# Fitting a nanobody to ribosomal silencing factor RsfS

This site on RsfS from Alphaproteobacteria poses a mixed chemical problem: oily side chains lie among charged groups and exposed backbone, so a binder covering it must replace water with suitable partners. All structures and binding outcomes here are computed predictions, not measurements.

Target: MIPPSSTLADRVYAFLDENKALDIVKIDLEGKSAFADAMIVANGTSGRFVKNLADKLKEFFHKNGYTDIHIEGTTTCDWVLVDGHDVIVHLFRPEIRELYNLEKMWSADFKHVSEA

Starting nanobody: QVQLVESGGGVVQPGRSLRLSCAASGSISIIIEMGWYRQAPGKQRELVASIFNPGGSTNYADSVKGRFTISRDNSKNTMYLQMNSLKPEDTAVYYCYALVLVTTNGPTAEVEDYWGQGTQVTVSS

Predicted complex (target, then binder):
């Protein structure tokens, strides 16, 4: 069976995979979320890698017609949020993802994670 | 698995305030999003406000911006809707919803949506 032609989320997934992000998970929100069609979680190999990947991802969104892409968390790059409107991407360093697994994301204050 | 219980509805005069609560309980994994829809008689259900996790981004219908505030209490799995300057047009059944992550073994995961039973808000003299 041939997969359907790509959605933005599928293209973001492929982009992250091509750029060597690890442990990529796509969470389908289509038709249910008021914010986005998908959320994608992935790891980078280092803080520098995560920052570079976030910057490349912002450019990728721009090429797909999205403007005002918001990026947070680039000071430490332990946990970086890239808000692409229809697709929201979370990038982690590997040791940080283990600490802040999906089960803990609900209770974490994103902006205060590095201050404790 | 997840149960959502709304409270705080009632009958109030125009210009007054109400605070709705939505408490989540049960086998809760990760809540990706919570919010409120409302439905007036003879109308389609419409988004009122929602809050996205993580990051805490909020979204409001234009008709309620500046009057309603959504918030959450992370310690209690409870979401609130503060409704100020209520108008007769706000009369509706208000439904709490949550999108909860479904754990999978593959590279794609899904969410399940859960809904409360609704609470009536009536703004009338």
């Amino acid at each position: 069976m041939i997969p359907p032609s790509s959605t933005l989320a599928d293209r973001v997934y492929a982009f992250l995979d091509e750029n060597k992000a690890l442990d990529i998970v796509k969470i389908d929100l289509e038709g249910k979320s008021a914010f986005a069609d998908a959320m994608i979680v992935a790891n980078g190999t280092s803080g520098r890698f995560v920052k570079n990947l976030a910057d490349k991802l912002k450019e990728f969104f721009h090429k797909n017609g999205y403007t005002d892409i918001h990026i947070e968390g680039t000071t430490t790059c332990d946990w970086v949020l890239v808000d692409g409107h229809d697709v929201i991407v979370h990038l982690f360093r590997p040791e940080i993802r283990e600490l802040y697994n999906l089960e803990k994301m609900w209770s974490a204050d994103f902006k205060h994670v590095s201050e404790a | 698995q997840v149960q959502l219980v709304e409270s705080g509805g009632g009958v109030v005069q125009p210009g007054r305030s109400l605070r709705l609560s939505c408490a989540a309980s049960g086998s809760i994994s990760i809540i990706i999003e919570m919010g409120w829809y409302r439905q007036a008689p003879g109308k389609q259900r419409e988004l009122v406000a929602s809050i996205f996790n993580p990051g805490g981004s909020t979204n409001y219908a234009d008709s309620v911006k500046g009057r309603f505030t959504i918030s959450r209490d992370n310690s209690k799995n409870t979401m609130y809707l503060q409704m100020n300057s209520l108008k007769p047009e706000d009369t509706a059944v208000y439904y709490c919803y949550a999108l909860v992550l479904v754990t999978t073994n593959g590279p794609t995961a899904e969410v399940e949506d859960y809904w409360g039973q609704g609470t009536q808000v009536t703004v009338s003299s």

Numbering is sequential along each chain, without antibody conventions. Each design edits the incumbent, the best design so far, and is compared with it.

## S57I

Problem: True or false: S57I would cost the binder some predicted binding.

Solution: False; predicted binding is retained. This CDR2 position trades target F35 for L81, while binder I32 reaches target M39. The exchange appears even, and the incumbent stays.

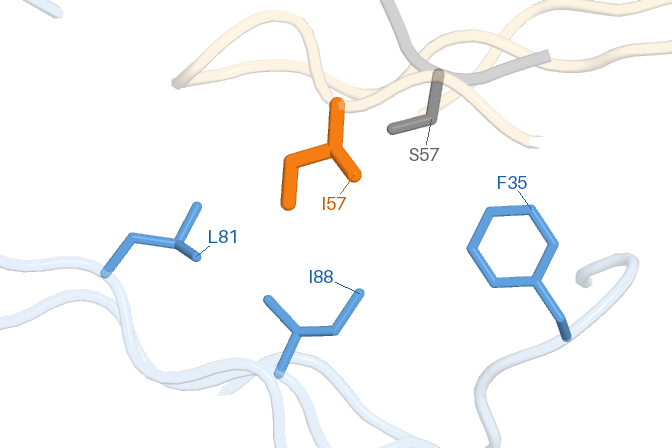
S57I near target F35, L81 and I88, with the old side chain gray, the new orange and target residues blue. Each close-up shows one of several predicted models, with close polar atoms joined by dashes; the discussion ignores those that don't recur across predictions.

## S50G and V111M

Problem: With S50G and V111M, does the binder become less sticky?

Solution: Yes, far less sticky in the prediction. In the incumbent, binder S50 rests against target F35, while binder V111 meets target L29 and hydrogen-bonds through its backbone to K32. The variant cannot be placed reliably, so contacts cannot apportion blame. Both edits are dropped.

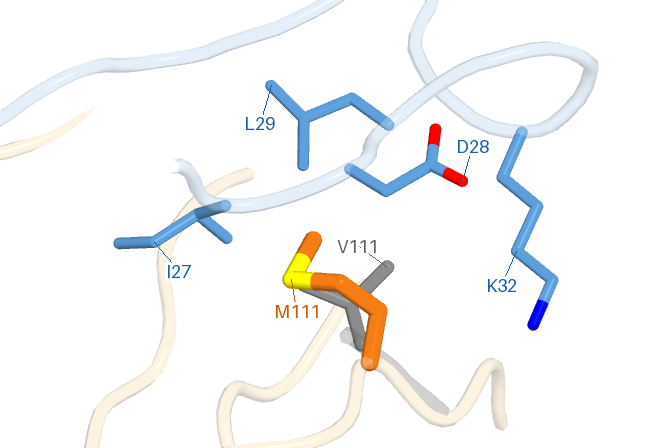
V111M overlaid on the earlier pose, near target I27, D28, L29 and K32.

## F52Y and L101Y

Problem: What happens to binding when the binder carries F52Y and L101Y?

Solution: Predicted binding deteriorates. Binder Y52 hydrogen-bonds to target H90 but leaves L29 and M39, while binder Y101 still meets target I27. The pose shifts, breaking binder A109's backbone bond to target D28 and binder D113's salt bridge to target K32. These losses may outweigh the new bond, and the incumbent stays.

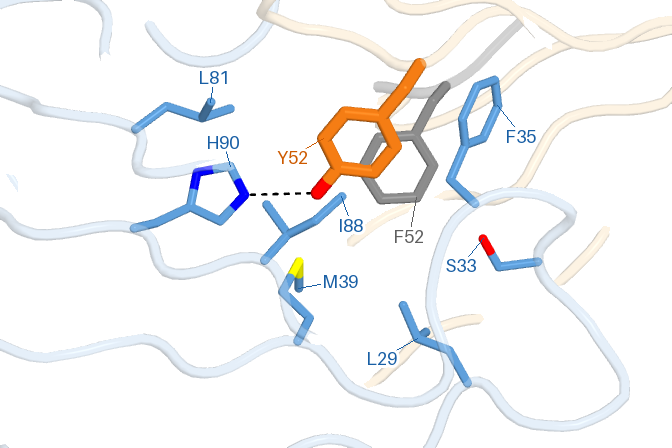
F52Y among target L29, F35, M39, L81, I88 and H90.

## I30G and N53L

Problem: Does binding get worse or better with I30G and N53L?

Solution: Better, the prediction says. In CDR1, glycine gives up contact with target L102 and E103. In CDR2, leucine replaces asparagine against target W106, and binder P54 leaves target W79. Leucine plausibly suits the broad tryptophan ring better than a polar amide does, but neither edit is isolated. Both are carried forward.

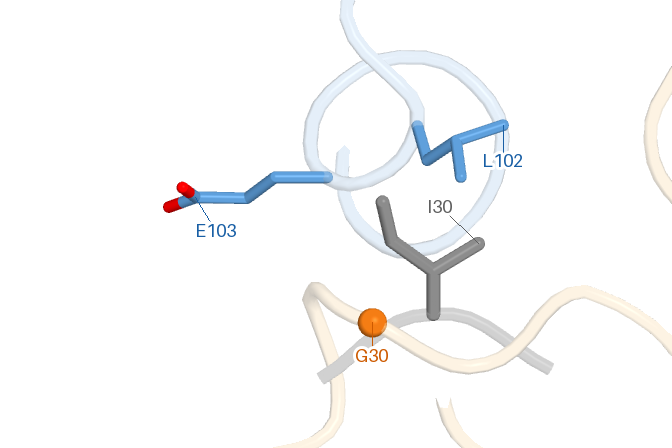
I30G beside target L102 and E103.

## E33Y and S50V

Problem: How do E33Y and S50V look for binding?

Solution: Poor; predicted binding deteriorates sharply, and no dependable pose emerges. In the incumbent, binder E33 hydrogen-bonds to target S33 and the A34 backbone, and both edited positions touch target F35. Bulkier replacements may crowd this loop and forfeit those bonds. Neither is kept.

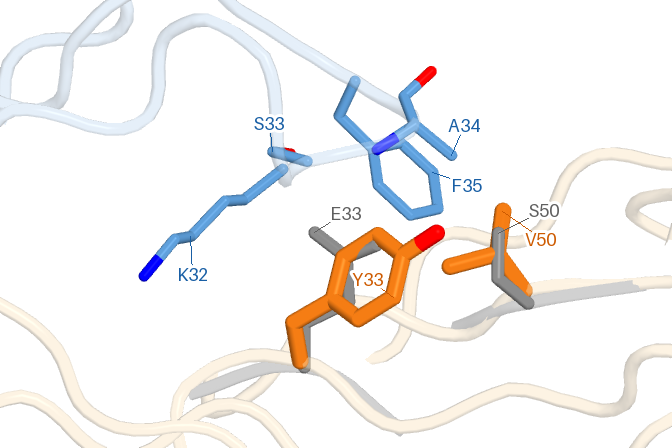
E33Y and S50V overlaid on the earlier pose, beside target K32, S33, A34 and F35.

## F52Y

Problem: True or false: F52Y alone would cost some predicted binding.

Solution: False; predicted binding improves. The binder's ring leaves target L29 but keeps F35, M39 and I88, and adds a hydrogen bond to H90. Tyrosine seems to suit an oily patch with a polar rim. The earlier loss therefore probably reflects L101Y or the different residues then at binder positions 30 and 53. F52Y joins the incumbent.

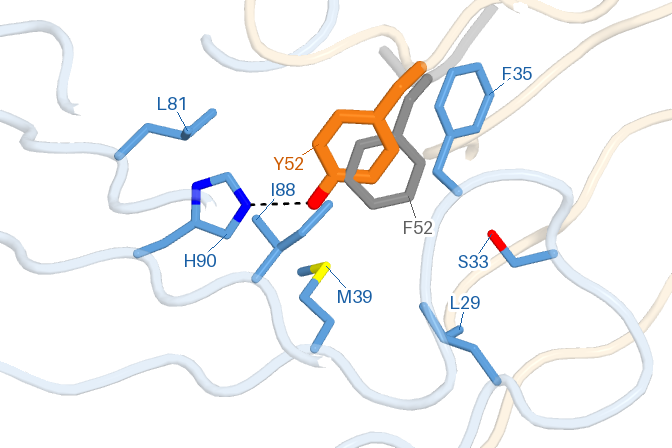
F52Y with target L29, F35, M39, I88 and H90.

## T103W and T108E

Problem: With T103W and T108E, does the binder become less sticky?

Solution: No, about equally sticky as modelled. Binder W103 reaches target V25 and N101 where threonine had no lasting partner, binder E108 stays marginal, and binder I28 meets target W106. However, binder P107 and A109 lose their backbone bonds to target K26, perhaps cancelling the gains. The incumbent stays.

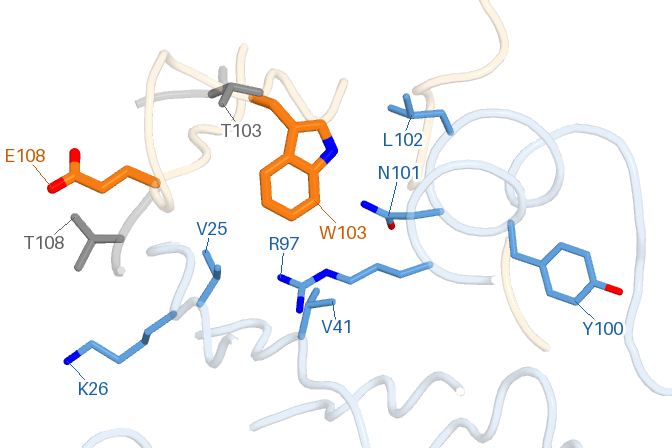
T103W and T108E near target V25, K26 and N101.

## T104V

Problem: What happens to binding when the binder carries T104V?

Solution: Predicted binding stays level. Threonine has no steady partner, and valine only grazes target L102. Binder S29 gains hydrogen bonds to the backbone of target E103 and W106, without evident benefit. The edit is dropped.

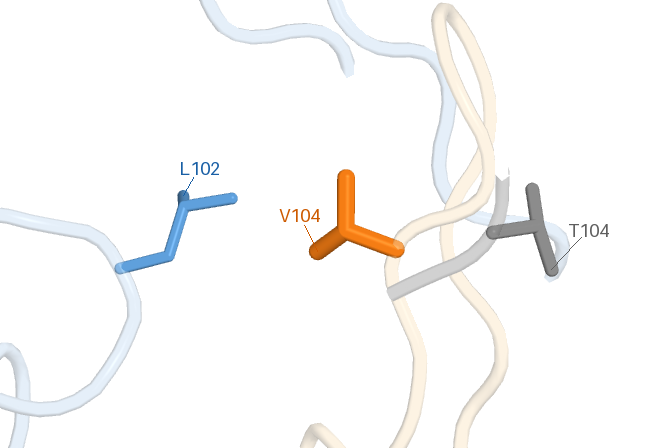
T104V beside target L102.

## S57A

Problem: Does binding get worse or better with S57A?

Solution: Most likely neither, by the prediction. Serine lies against target F35 and alanine merely brushes it, suggesting, as isoleucine did, that this contact is dispensable. The incumbent stays.

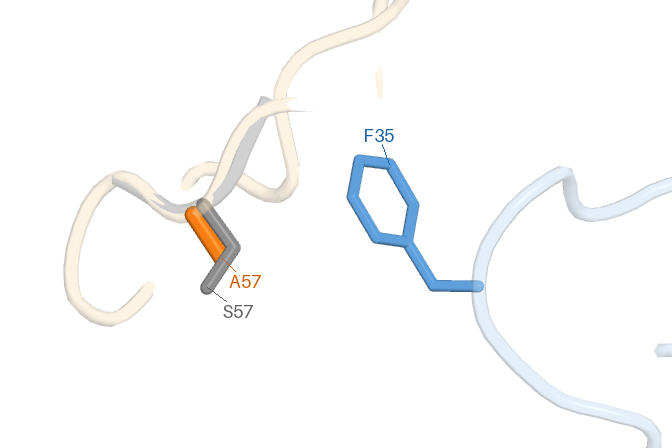
S57A beside target F35.

## E33T and L101I

Problem: How do E33T and L101I look for binding?

Solution: Poor; computed binding falls steeply. Binder T33 keeps target F35 but loses the hydrogen bonds to S33 and A34, probably because threonine is too short. Binder I101 leaves target I27 and L102, and binder D113 loses its salt bridge to target K32. New packing elsewhere does not compensate. Either edit could be responsible, and both are dropped.

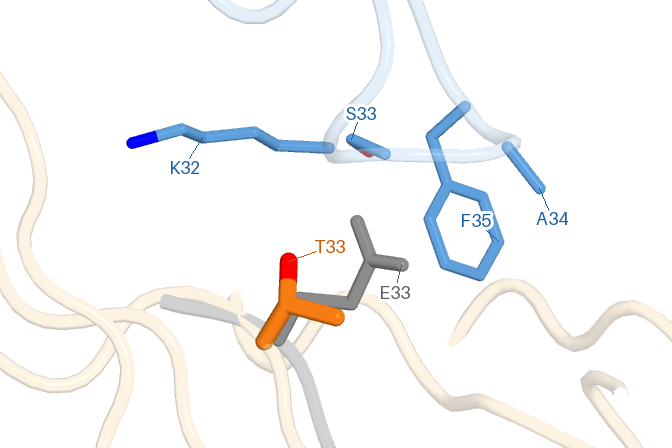
E33T beside target K32, S33, A34 and F35.

## P54S and S57V

Problem: True or false: P54S with S57V would cost some predicted binding.

Solution: True, predicted binding weakens. Binder P54 nestles against target W79, H90 and M105, whereas serine instead hydrogen-bonds to the target's A108 backbone. Binder V57 retains target F35. Since position 57 tolerates other edits, lost proline packing is the likelier cause, though unproven. The incumbent stays.

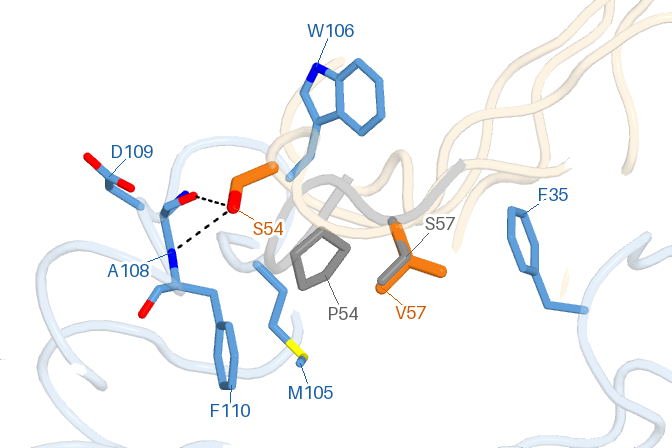
P54S and S57V, with the old binder overlaid on the new pose, near target F35, M105 and A108.

## I51M and E110I

Problem: With I51M and E110I, does the binder become less sticky?

Solution: No, it is predicted to be about as sticky. Before and after, binder position 51 only skims target F35, and binder position 110 only skims target I27. Both seem too peripheral to matter, and neither edit is kept.

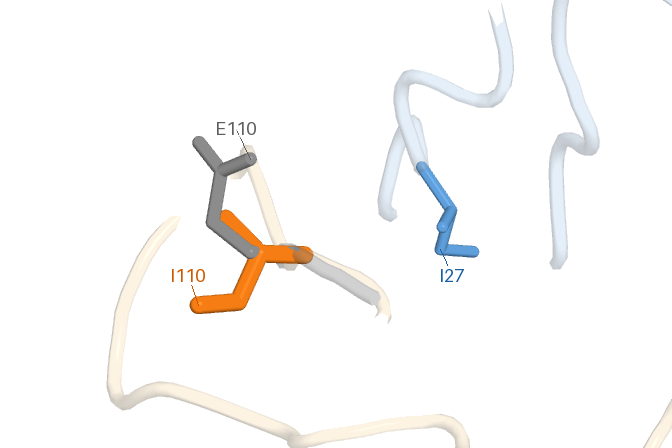
E110I beside target I27.

## G30H and G55N

Problem: What happens to binding when the binder carries G30H and G55N?

Solution: Predicted binding improves. Both glycines make only glancing contact. Now binder H30 leans on target E103, while binder N55 hydrogen-bonds to target E72 and lies against L81 and F110. An amide can donate a hydrogen bond to a carboxylate, which may explain its fit. The pair joins the incumbent.

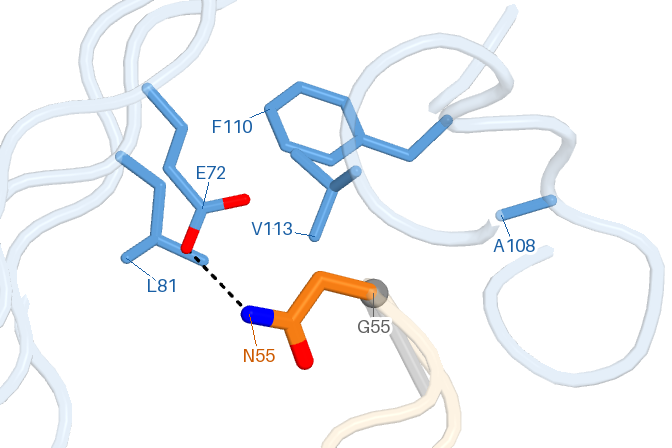
G55N among target E72, L81 and F110.

## P107T and A109G

Problem: Does binding get worse or better with P107T and A109G?

Solution: Neither, as far as the prediction shows. Proline's contact with target Y13 disappears and binder V111 gains packing against target K32. The CDR3 backbone bonds to target K26 and D28 persist, presumably because they do not need these side chains. The incumbent stays.

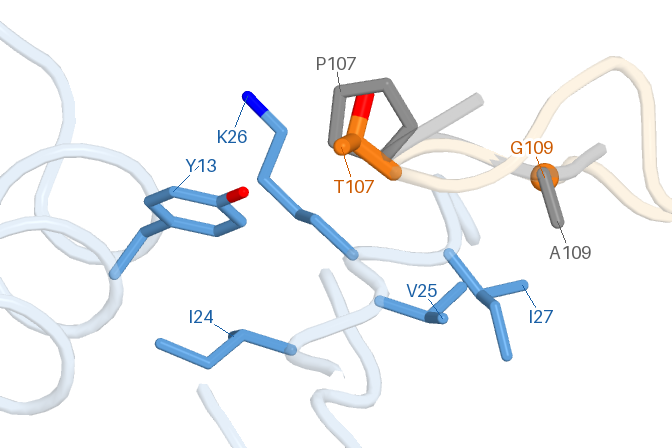
P107T and A109G near target Y13, K26 and I27.

## H30G and T108V

Problem: How do H30G and T108V look for binding?

Solution: Unremarkable, with predicted binding about unchanged. Binder position 30 loses target E103, and binder V108 hardly reaches target K26. This hints that G55N supplies the earlier gain, although T108V clouds the comparison. The incumbent stays.

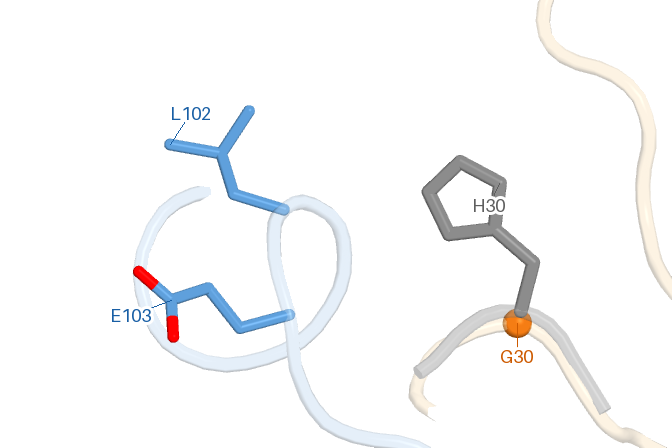
H30G beside target L102 and E103.

## V111H

Problem: True or false: V111H would cost some predicted binding.

Solution: True, much predicted binding is lost. Histidine still meets target L29 and K32, but the backbone bond to K32 disappears. It bonds to the target's D28 backbone, while binder A109 loses its own bond there. The larger, polar ring appears to disturb CDR3's backbone pairing, and the edit is dropped.

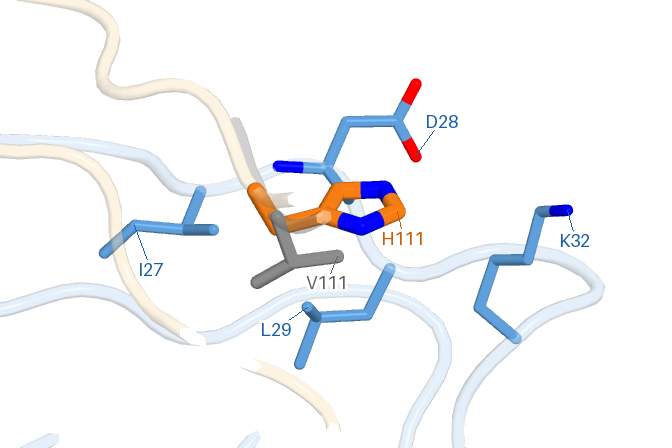
V111H among target I27, D28, L29 and K32.

## What this target wants

The best design carries I30H, F52Y, N53L and G55N. Its predicted binding is far better than the starting nanobody's, with moderate confidence in the modelled interface.

Final nanobody: QVQLVESGGGVVQPGRSLRLSCAASGSISHIIEMGWYRQAPGKQRELVASIYLPNGSTNYADSVKGRFTISRDNSKNTMYLQMNSLKPEDTAVYYCYALVLVTTNGPTAEVEDYWGQGTQVTVSS

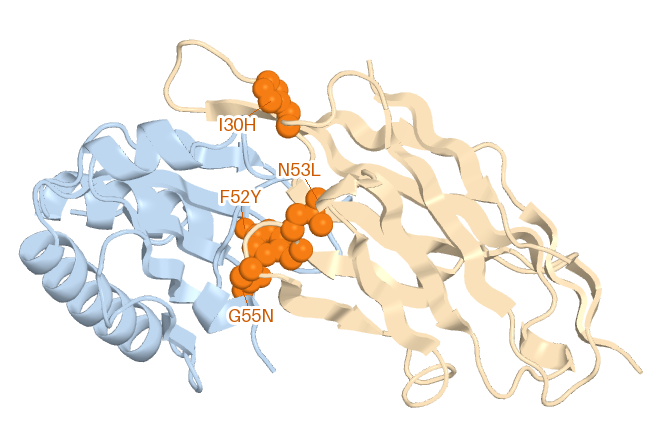
The final complex, with the target pale blue, the binder pale orange and side chains that differ from the start as orange spheres.

In CDR2, the predictions favor hydrophobic packing with well-placed polar groups. Binder Y52, the clearest case, covers target F35, M39 and I88 while bonding to H90. Paired edits also support binder L53 against target W106, binder P54 against target H90 and M105, and binder N55 bonding to target E72.

Elsewhere they favor keeping the binder's long, acidic E33 at the target's S33 loop, with serine at binder position 50. In CDR3, they favor compact, oily V111, leucine at 101, backbone pairing with target K26 and D28, and the salt bridge from binder D113 to target K32.

The predictions argue against histidine at binder position 111 and, less separably, against the replacements tried at 33, 50, 54 and 101. Extra contacts at the margins bring no evident gain, so a new contact should be weighed against whatever it displaces.